# Tuning a nanobody against a UBC core domain-containing protein

The surface this nanobody covers on its target, a UBC core domain-containing protein from Eubacteriales, is made of helical segments and neighbouring loops, with a mix of hydrophobic and polar residues. However plausible they look, the structures and binding effects here are all computed, not measured.

Target sequence: MARKFLKPRALTLTQQEMNLKKTYGELIKSCLISKGELKCIMHLQPSLESQIYTIKITYKYTDKFPKVWLLFPNLEKVKGKYPHHKYEFDSMGHPRLCVYFPGYREWNPTMDIALSFVPWIITWLNTYEYWIITGKWSYDESPRAISRKDL

Starting nanobody: AVQLQASGGGFVQPGGSLRLSCAASGFIQSIFAMGWFRQAPGKEREFVSAILWVVGKTYYADSVKGRFTISRDNSKNTVYLQMNSLRAEDTATYYCAAQTGANPTTPGSYTYWGQGTQVTVSS

Predicted starting complex, target first:
Amino acid sequence: MARKFLKPRALTLTQQEMNLKKTYGELIKSCLISKGELKCIMHLQPSLESQIYTIKITYKYTDKFPKVWLLFPNLEKVKGKYPHHKYEFDSMGHPRLCVYFPGYREWNPTMDIALSFVPWIITWLNTYEYWIITGKWSYDESPRAISRKDL
Amino acid sequence: AVQLQASGGGFVQPGGSLRLSCAASGFIQSIFAMGWFRQAPGKEREFVSAILWVVGKTYYADSVKGRFTISRDNSKNTVYLQMNSLRAEDTATYYCAAQTGANPTTPGSYTYWGQGTQVTVSS
């Protein structure tokens, strides 16, 4: 049936949790909802030649977007600098990754974290590995993937 | 960009088998999923099968479940579609495609497309 005159409804935290477990299975190390917050720790190997990354996704009932933190390994520097596509470090030294791009990768609560946000994390990790080798944050393969200077 | 090269089509009798291949090259680090779609003359392109690049989770159209198997070769950046128990209605041009994140069964979510490979099942 064609969707007409209906707004997509937001997925609940329980739906998001179930979808993550269904899609990623054993890659999920923990995925729990407590006090209105989904916390999901998972291992990702972004390509077959990549190291394994441990990431944490957090998403509160009241938030408009999930957040992602890199738990392991520590970020590398190129020419003495971290990649500028990250936000703050938490109190334990884990950086929050900037996986959103205006006009291209914008998230809203009707979207499935497992099939949108996690793929963007995987892309971020792949791009990071390319940047370590080349010094270039390569979005030139995408017609819209441009990092904003103020990010 | 990502380049996709599909191959393995051909002529086969009903009940027979074919194996399609799709080799990916270029900036393959951006790929979240690869899929197969098909289009018969005069018909709309339809979803056949998809596999998530990293995790290996597979998706199938109902019309091919139990007959087709999608897989990937980790060393060759290639996905395969094993097509068994072929029927006349499977006759189509088969396209492989790749996408960077979205529902893997939705044709509009796929950015990169190979040229087709023809599969003909005589009946």
């Amino acid at each position: 049936m064609a969707r007409k005159f209906l707004k997509p409804r937001a997925l609940t935290l329980t739906q998001q949790e179930m979808n993550l477990k269904k899609t990623y299975g054993e890659l999920i190390k923990s995925c729990l909802i407590s006090k209105g917050e989904l916390k999901c720790i998972m291992h990702l190997q972004p390509s077959l030649e990549s190291q394994i990354y441990t990431i944490k996704i957090t998403y509160k009932y009241t938030d408009k977007f999930p957040k992602v933190w890199l738990l392991f390994p520590n970020l590398e520097k190129v020419k003495g600098k971290y990649p500028h596509h990250k936000y703050e470090f938490d109190s334990m030294g884990h950086p929050r990754l900037c996986v959103y791009f205006p006009g291209y990768r914008e998230w809203n609560p009707t979207m499935d974290i497992a099939l949108s946000f996690v793929p963007w994390i995987i892309t971020w990790l792949n791009t990071y590995e390319y940047w370590i080798i080349t010094g270039k944050w390569s979005y030139d393969e995408s017609p819209r993937a441009i990092s904003r200077k103020d990010l | 960009a990502v380049q996709l090269q599909a191959s393995g089509g051909g002529f086969v009798q009903p009940g027979g088998s074919l194996r399609l291949s799709c080799a990916a090259s270029g900036f393959i680090q951006s790929i979240f999923a690869m899929g197969w779609f098909r289009q018969a003359p005069g018909k709309e392109r339809e979803f056949v099968s998809a596999i998530l690049w990293v995790v290996g989770k597979t998706y199938y159209a109902d019309s091919v479940k139990g007959r087709f198997t999608i897989s990937r070769d980790n060393s060759k950046n290639t996905v395969y579609l094993q097509m068994n128990s072929l029927r006349a209605e499977d006759t189509a041009t088969y396209y492989c495609a790749a996408q960077t994140g979205a529902n893997p069964t939705t044709p509009g979510s796929y950015t990169y497309w190979g040229q087709g490979t023809q599969v003909t099942v005589s009946s």

Numbering runs sequentially along each chain and follows no antibody scheme. All mutations are in the binder, and each candidate is built on, and compared with, the best design so far.

## Across the three CDRs

The first candidate tries p.Gln29Phe in CDR1, and binding drops, per the model. A polar amide gives way to an aromatic ring, but neither the start nor this variant can be placed reliably on the target, so contacts can't explain the loss.

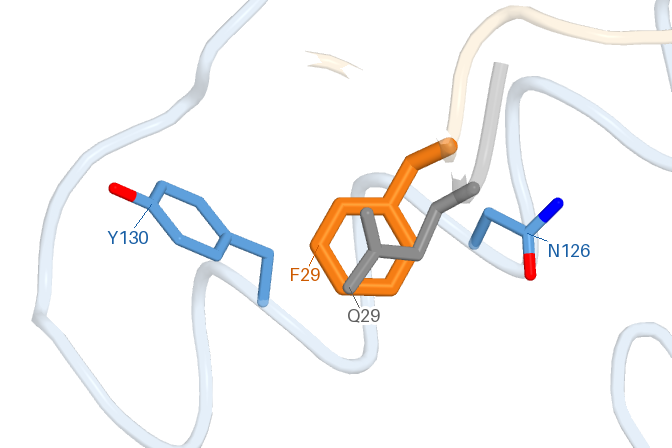
Close-up of p.Gln29Phe, with the old side chain in gray, the new one in orange, and target Asn126 and Tyr130 in blue. In every panel, a dashed line is a polar contact in that particular model; the description keeps to bonds found in a majority of the models.

Set against the start, p.Phe27Ser is predicted to be inferior. CDR1 trades a large hydrophobic ring for a small hydroxyl side chain, again with no dependable pose to interpret.

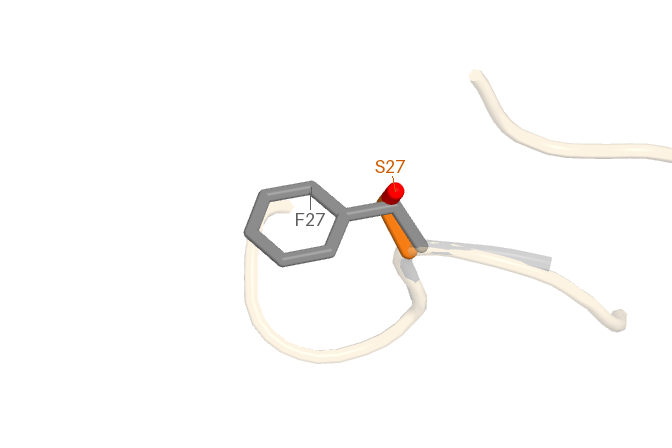
The p.Phe27Ser site, with the old binder laid onto the new pose and no target residue near enough to draw.

The complex bearing p.Gly101Tyr is likely looser than the starting one. Tyrosine adds bulk to CDR3 and restricts its backbone, though the uncertain placement leaves the cause open.

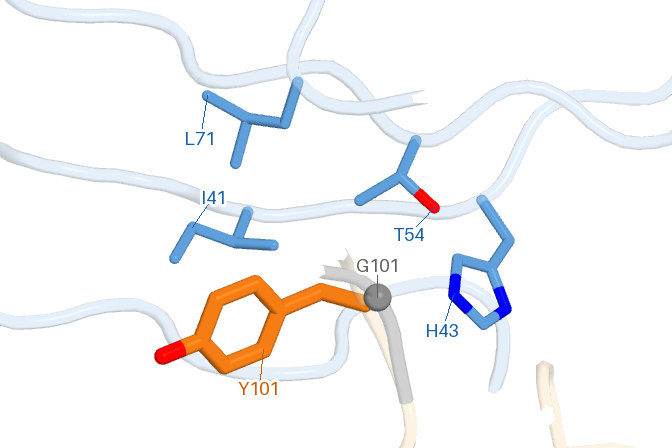
The p.Gly101Tyr site with target Ile41, His43, Thr54 and Leu71, the old binder overlaid on the new pose.

With p.Val55Thr in CDR2, the modelled interaction is essentially unaffected. Threonine keeps valine's branched shape while swapping a methyl for a hydroxyl, and the binder's position stays unresolved.

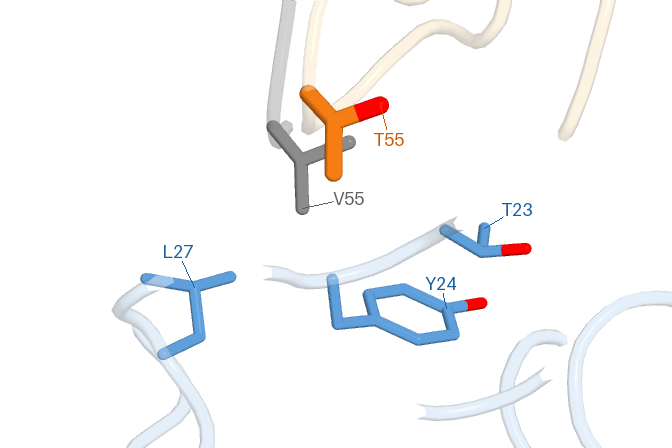
The p.Val55Thr site with target Thr23, Tyr24 and Leu27.

Next comes p.Lys57Asn, and predicted binding falls. This CDR2 side chain gets shorter and loses its positive charge, but there are no trustworthy contacts to compare. The start is still the best design so far.

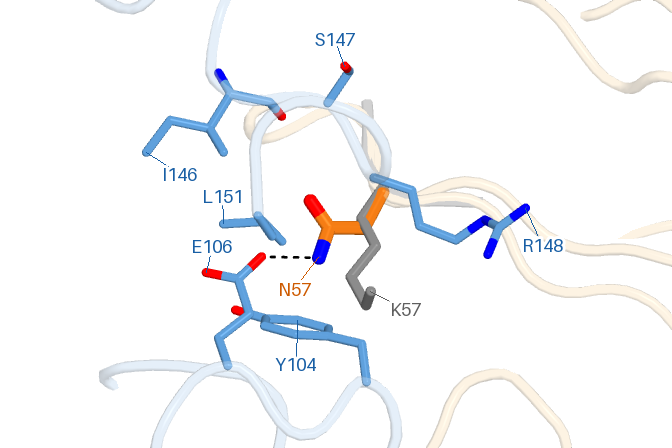
The p.Lys57Asn site with target residues including Tyr104, Glu106 and Arg148, the old binder overlaid on the new pose.

## CDR3, CDR1 and the target helix around Pro119

Compared with the start, p.Ala102Gly in CDR3 is predicted to bind far better. The nanobody now takes a well-defined pose, with its Gly102 hydrogen-bonded to target Leu115, backbone to backbone. Losing the methyl probably lets the main chains approach, or allows a turn that alanine disfavors. This mutation carries forward.

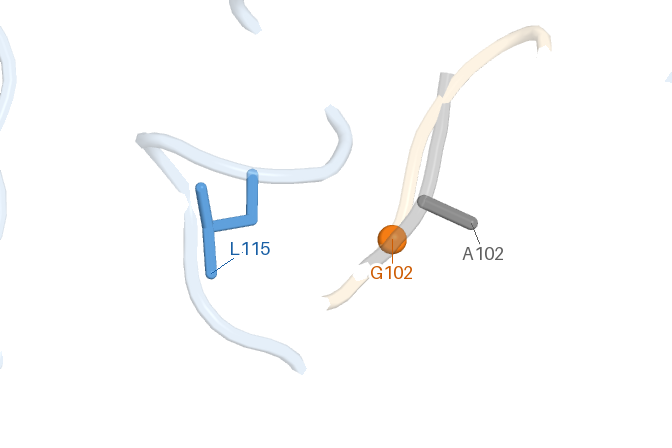
The p.Ala102Gly site with target Leu115.

Adding p.Gln29Ser gives a complex that is likely about as tight. Binder Gln29 rests against target Asn126, and serine keeps that contact and adds a backbone hydrogen bond to it as the pose shifts. The long side chain seems dispensable, but with no clear gain, Gln29 stays.

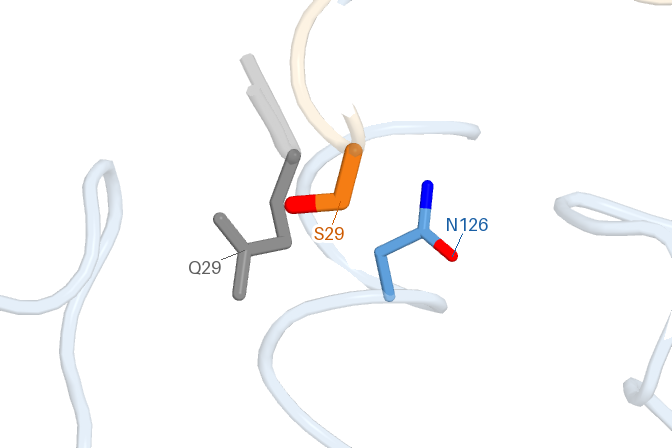
The p.Gln29Ser site with target Asn126.

When p.Phe32Pro in CDR1 is paired with p.Val54Ile in CDR2, the computed interaction suffers badly. Beforehand, binder Phe32 lies against target Leu115, Pro119 and Ile122, while binder Val54 meets target Pro46 and Ile122. Afterwards there is no reliable pose. Proline removes the aromatic ring and constrains the backbone, but this candidate can't separate the two mutations, and neither is kept.

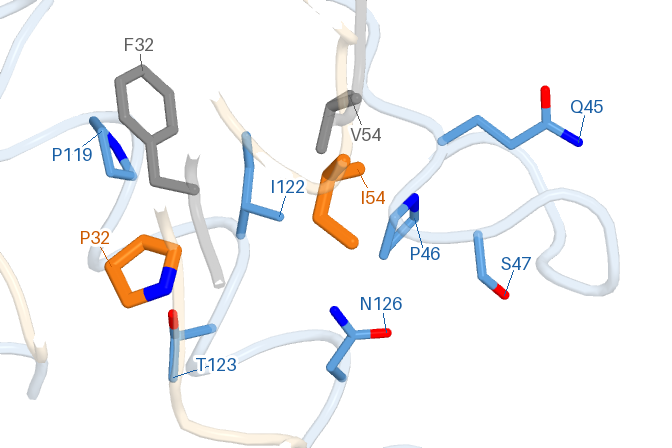
The p.Phe32Pro and p.Val54Ile sites with target residues including Pro46, Pro119 and Ile122.

Try p.Gly102Ile and binding drops sharply, per the model. The defined pose disappears, and with it the backbone bond to target Leu115. Since alanine and isoleucine both fare much worse than glycine, this spot seems to have little tolerance for a side chain.

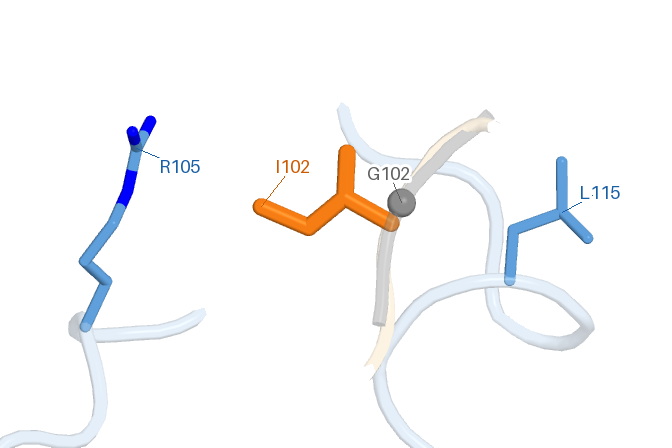
The p.Gly102Ile variant laid onto the earlier design's pose, with target Arg105 and Leu115.

## CDR2, CDR1 and the surface around target Tyr24

Against the best design so far, p.Val55Phe is predicted to be far inferior. Binder Val55 sits against target Tyr24, whereas the phenylalanine variant finds no convincing placement. The ring may simply be too big for the space.

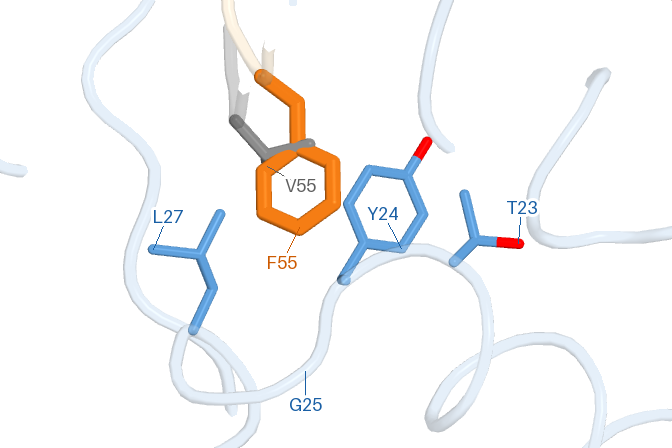
The p.Val55Phe site with target Thr23, Tyr24, Gly25 and Leu27.

The complex with p.Phe32Ile is expected to be much looser. The ring that spans target Leu115, Pro119 and Ile122 is gone, and the pose becomes uncertain. Isoleucine is hydrophobic too, so the patch apparently needs phenylalanine's reach or flat face as well.

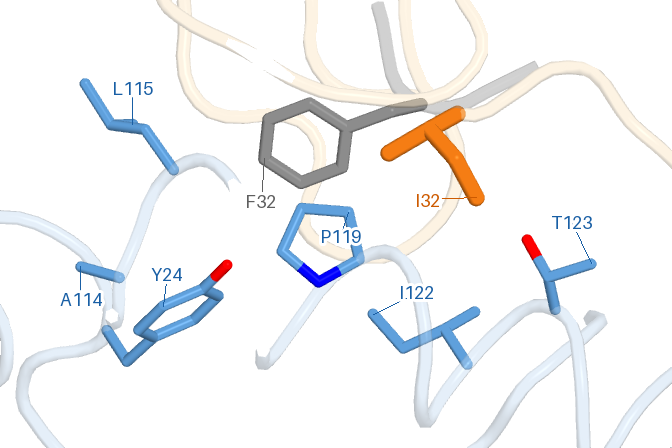
The p.Phe32Ile site with target residues including Tyr24, Leu115, Pro119 and Ile122.

With p.Tyr59Asn in CDR2, the predicted interaction suffers. Binder Tyr59 only grazes target Thr23, and asparagine makes no lasting contact. The pose shifts and binder Phe27 comes against target Asp140, without making up the loss. Tyrosine may help support CDR2, since its faint target contact explains little.

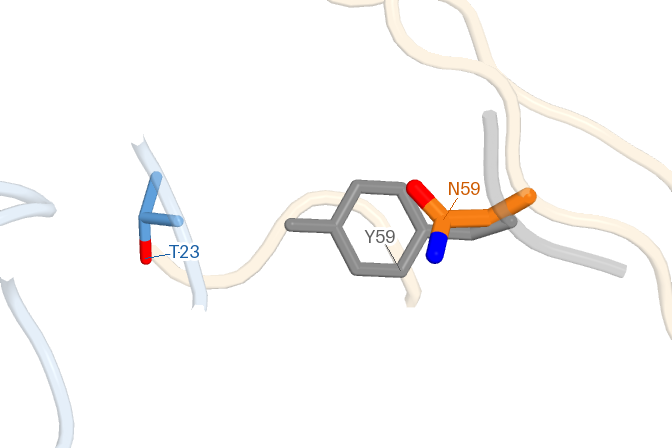
The p.Tyr59Asn site with target Thr23.

The next candidate tries p.Val55Asn, and modelled binding rises. Where valine leans on target Tyr24, asparagine hydrogen-bonds to the backbone of target Thr23 and Tyr24 and touches target Leu27. The pose shifts, and binder Val54 picks up target Tyr24 and Leu27.

A compact amide plausibly reaches backbone groups that valine cannot bond to, without phenylalanine's bulk. Threonine's lack of effect may reflect its shorter reach, or its being tested before Gly102 was in place. Asn55 joins Gly102 in the best design so far.

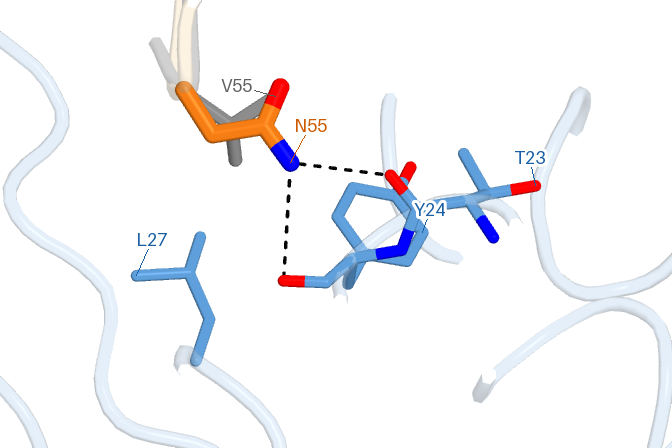
The p.Val55Asn site with target Thr23, Tyr24 and Leu27.

## The hydrophobic patch and the target loop at Tyr139

The variant combining p.Phe27Leu and p.Val54Ile is computed to be superior to that design. In CDR1, Phe27 only brushes target Asp140, while its leucine replacement settles against target Tyr139. In CDR2, Ile54 keeps valine's target partners, Tyr24, Leu27 and Ile122, and its extra carbon may fill the space better. This comparison alone can't assign the credit, and both mutations carry forward.

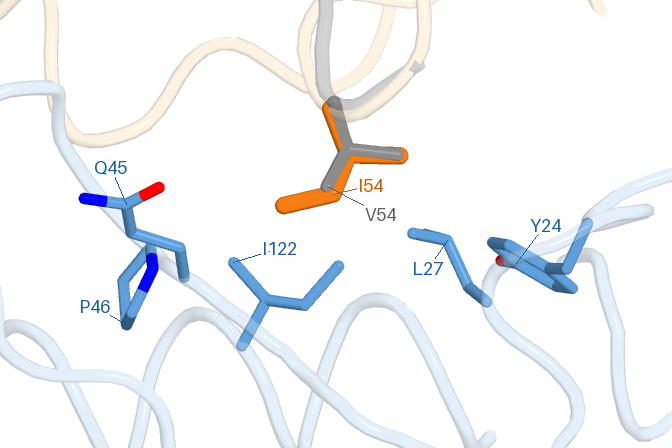
The p.Val54Ile site with target Tyr24, Leu27, Gln45, Pro46 and Ile122.

A binder bearing p.Phe32Glu likely forms a far looser complex. Its Phe32 by now contacts target Tyr24, Leu115 and Pro119, and glutamate leaves no credible pose. Burying a charge there should be costly, although the isoleucine result suggests that losing the ring is damaging enough. Phe32 stays.

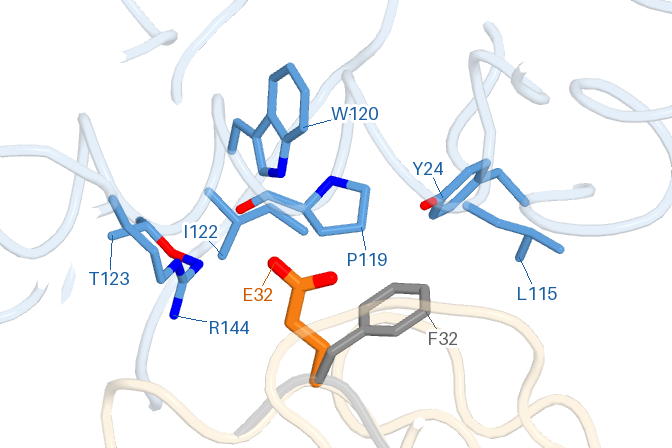
The p.Phe32Glu variant laid onto the earlier design's pose, with target residues including Tyr24, Leu115 and Pro119.

With p.Leu27Phe, the predicted interaction is about unchanged. Binder position 27 exchanges its contact with target Tyr139 for one with Asp140, and leucine is retained. Because this candidate restores phenylalanine while keeping Ile54, it points to p.Val54Ile as the main source of the paired gain. That also makes p.Phe32Pro the likelier cause of the earlier pair's loss.

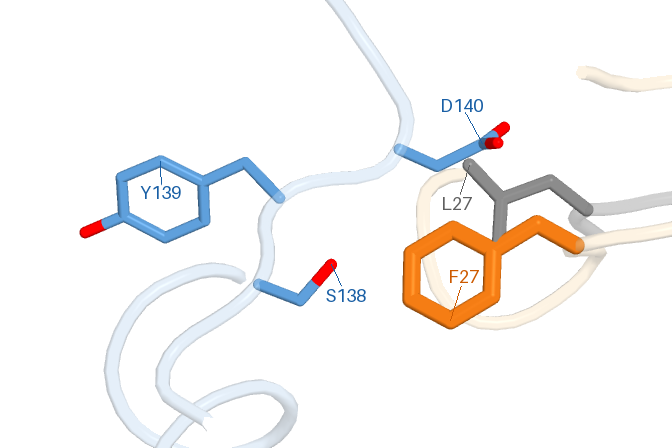
The p.Leu27Phe site with target Ser138, Tyr139 and Asp140.

## The whole interface

The best design overall carries p.Phe27Leu, p.Val54Ile, p.Val55Asn and p.Ala102Gly. It is predicted to bind far better than the start, with a confidently modelled interface.

Its sequence: AVQLQASGGGFVQPGGSLRLSCAASGLIQSIFAMGWFRQAPGKEREFVSAILWINGKTYYADSVKGRFTISRDNSKNTVYLQMNSLRAEDTATYYCAAQTGGNPTTPGSYTYWGQGTQVTVSS

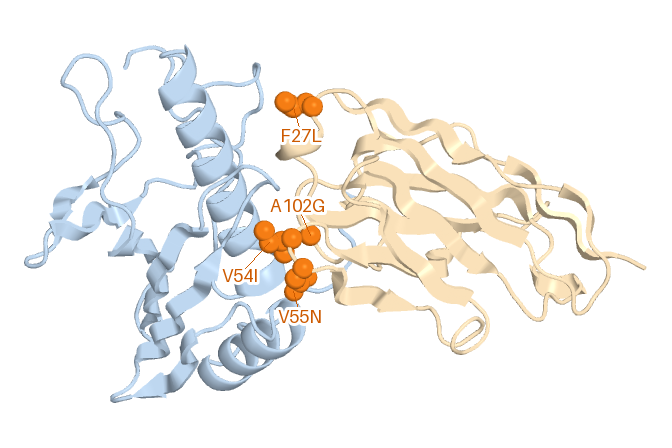
The whole final complex, with the target in pale blue, the binder in pale orange, and side chains that differ from the start as orange spheres.

The predictions favor a binder that covers this target's hydrophobic patch and hydrogen-bonds to the backbone beside it. The strongest preferences are glycine at binder position 102, for the main-chain bond to target Leu115, and phenylalanine at 32, against target Tyr24, Leu115 and Pro119. In CDR2 they favor isoleucine at 54, against target Tyr24, Leu27 and Ile122, and asparagine at 55, which in the final model bonds to the backbone of target Thr23.

Around that core, binder Lys57 bonds to the backbone of target Lys22 and rests on target Thr23. Both it and binder Tyr59 do better than asparagine. Binder Pro104 and framework Asn74 touch target Leu115 and Leu48 respectively, but go untested. There is some freedom in CDR1, where position 27 accepts leucine or phenylalanine and 29 accepts glutamine or serine.

The predictions argue most strongly against adding a side chain at binder position 102, removing the aromatic ring at 32, or putting a bulky ring at 55. Serine at 27, phenylalanine at 29 and tyrosine at 101 also look unfavorable, though that evidence comes from candidates without a reliable pose.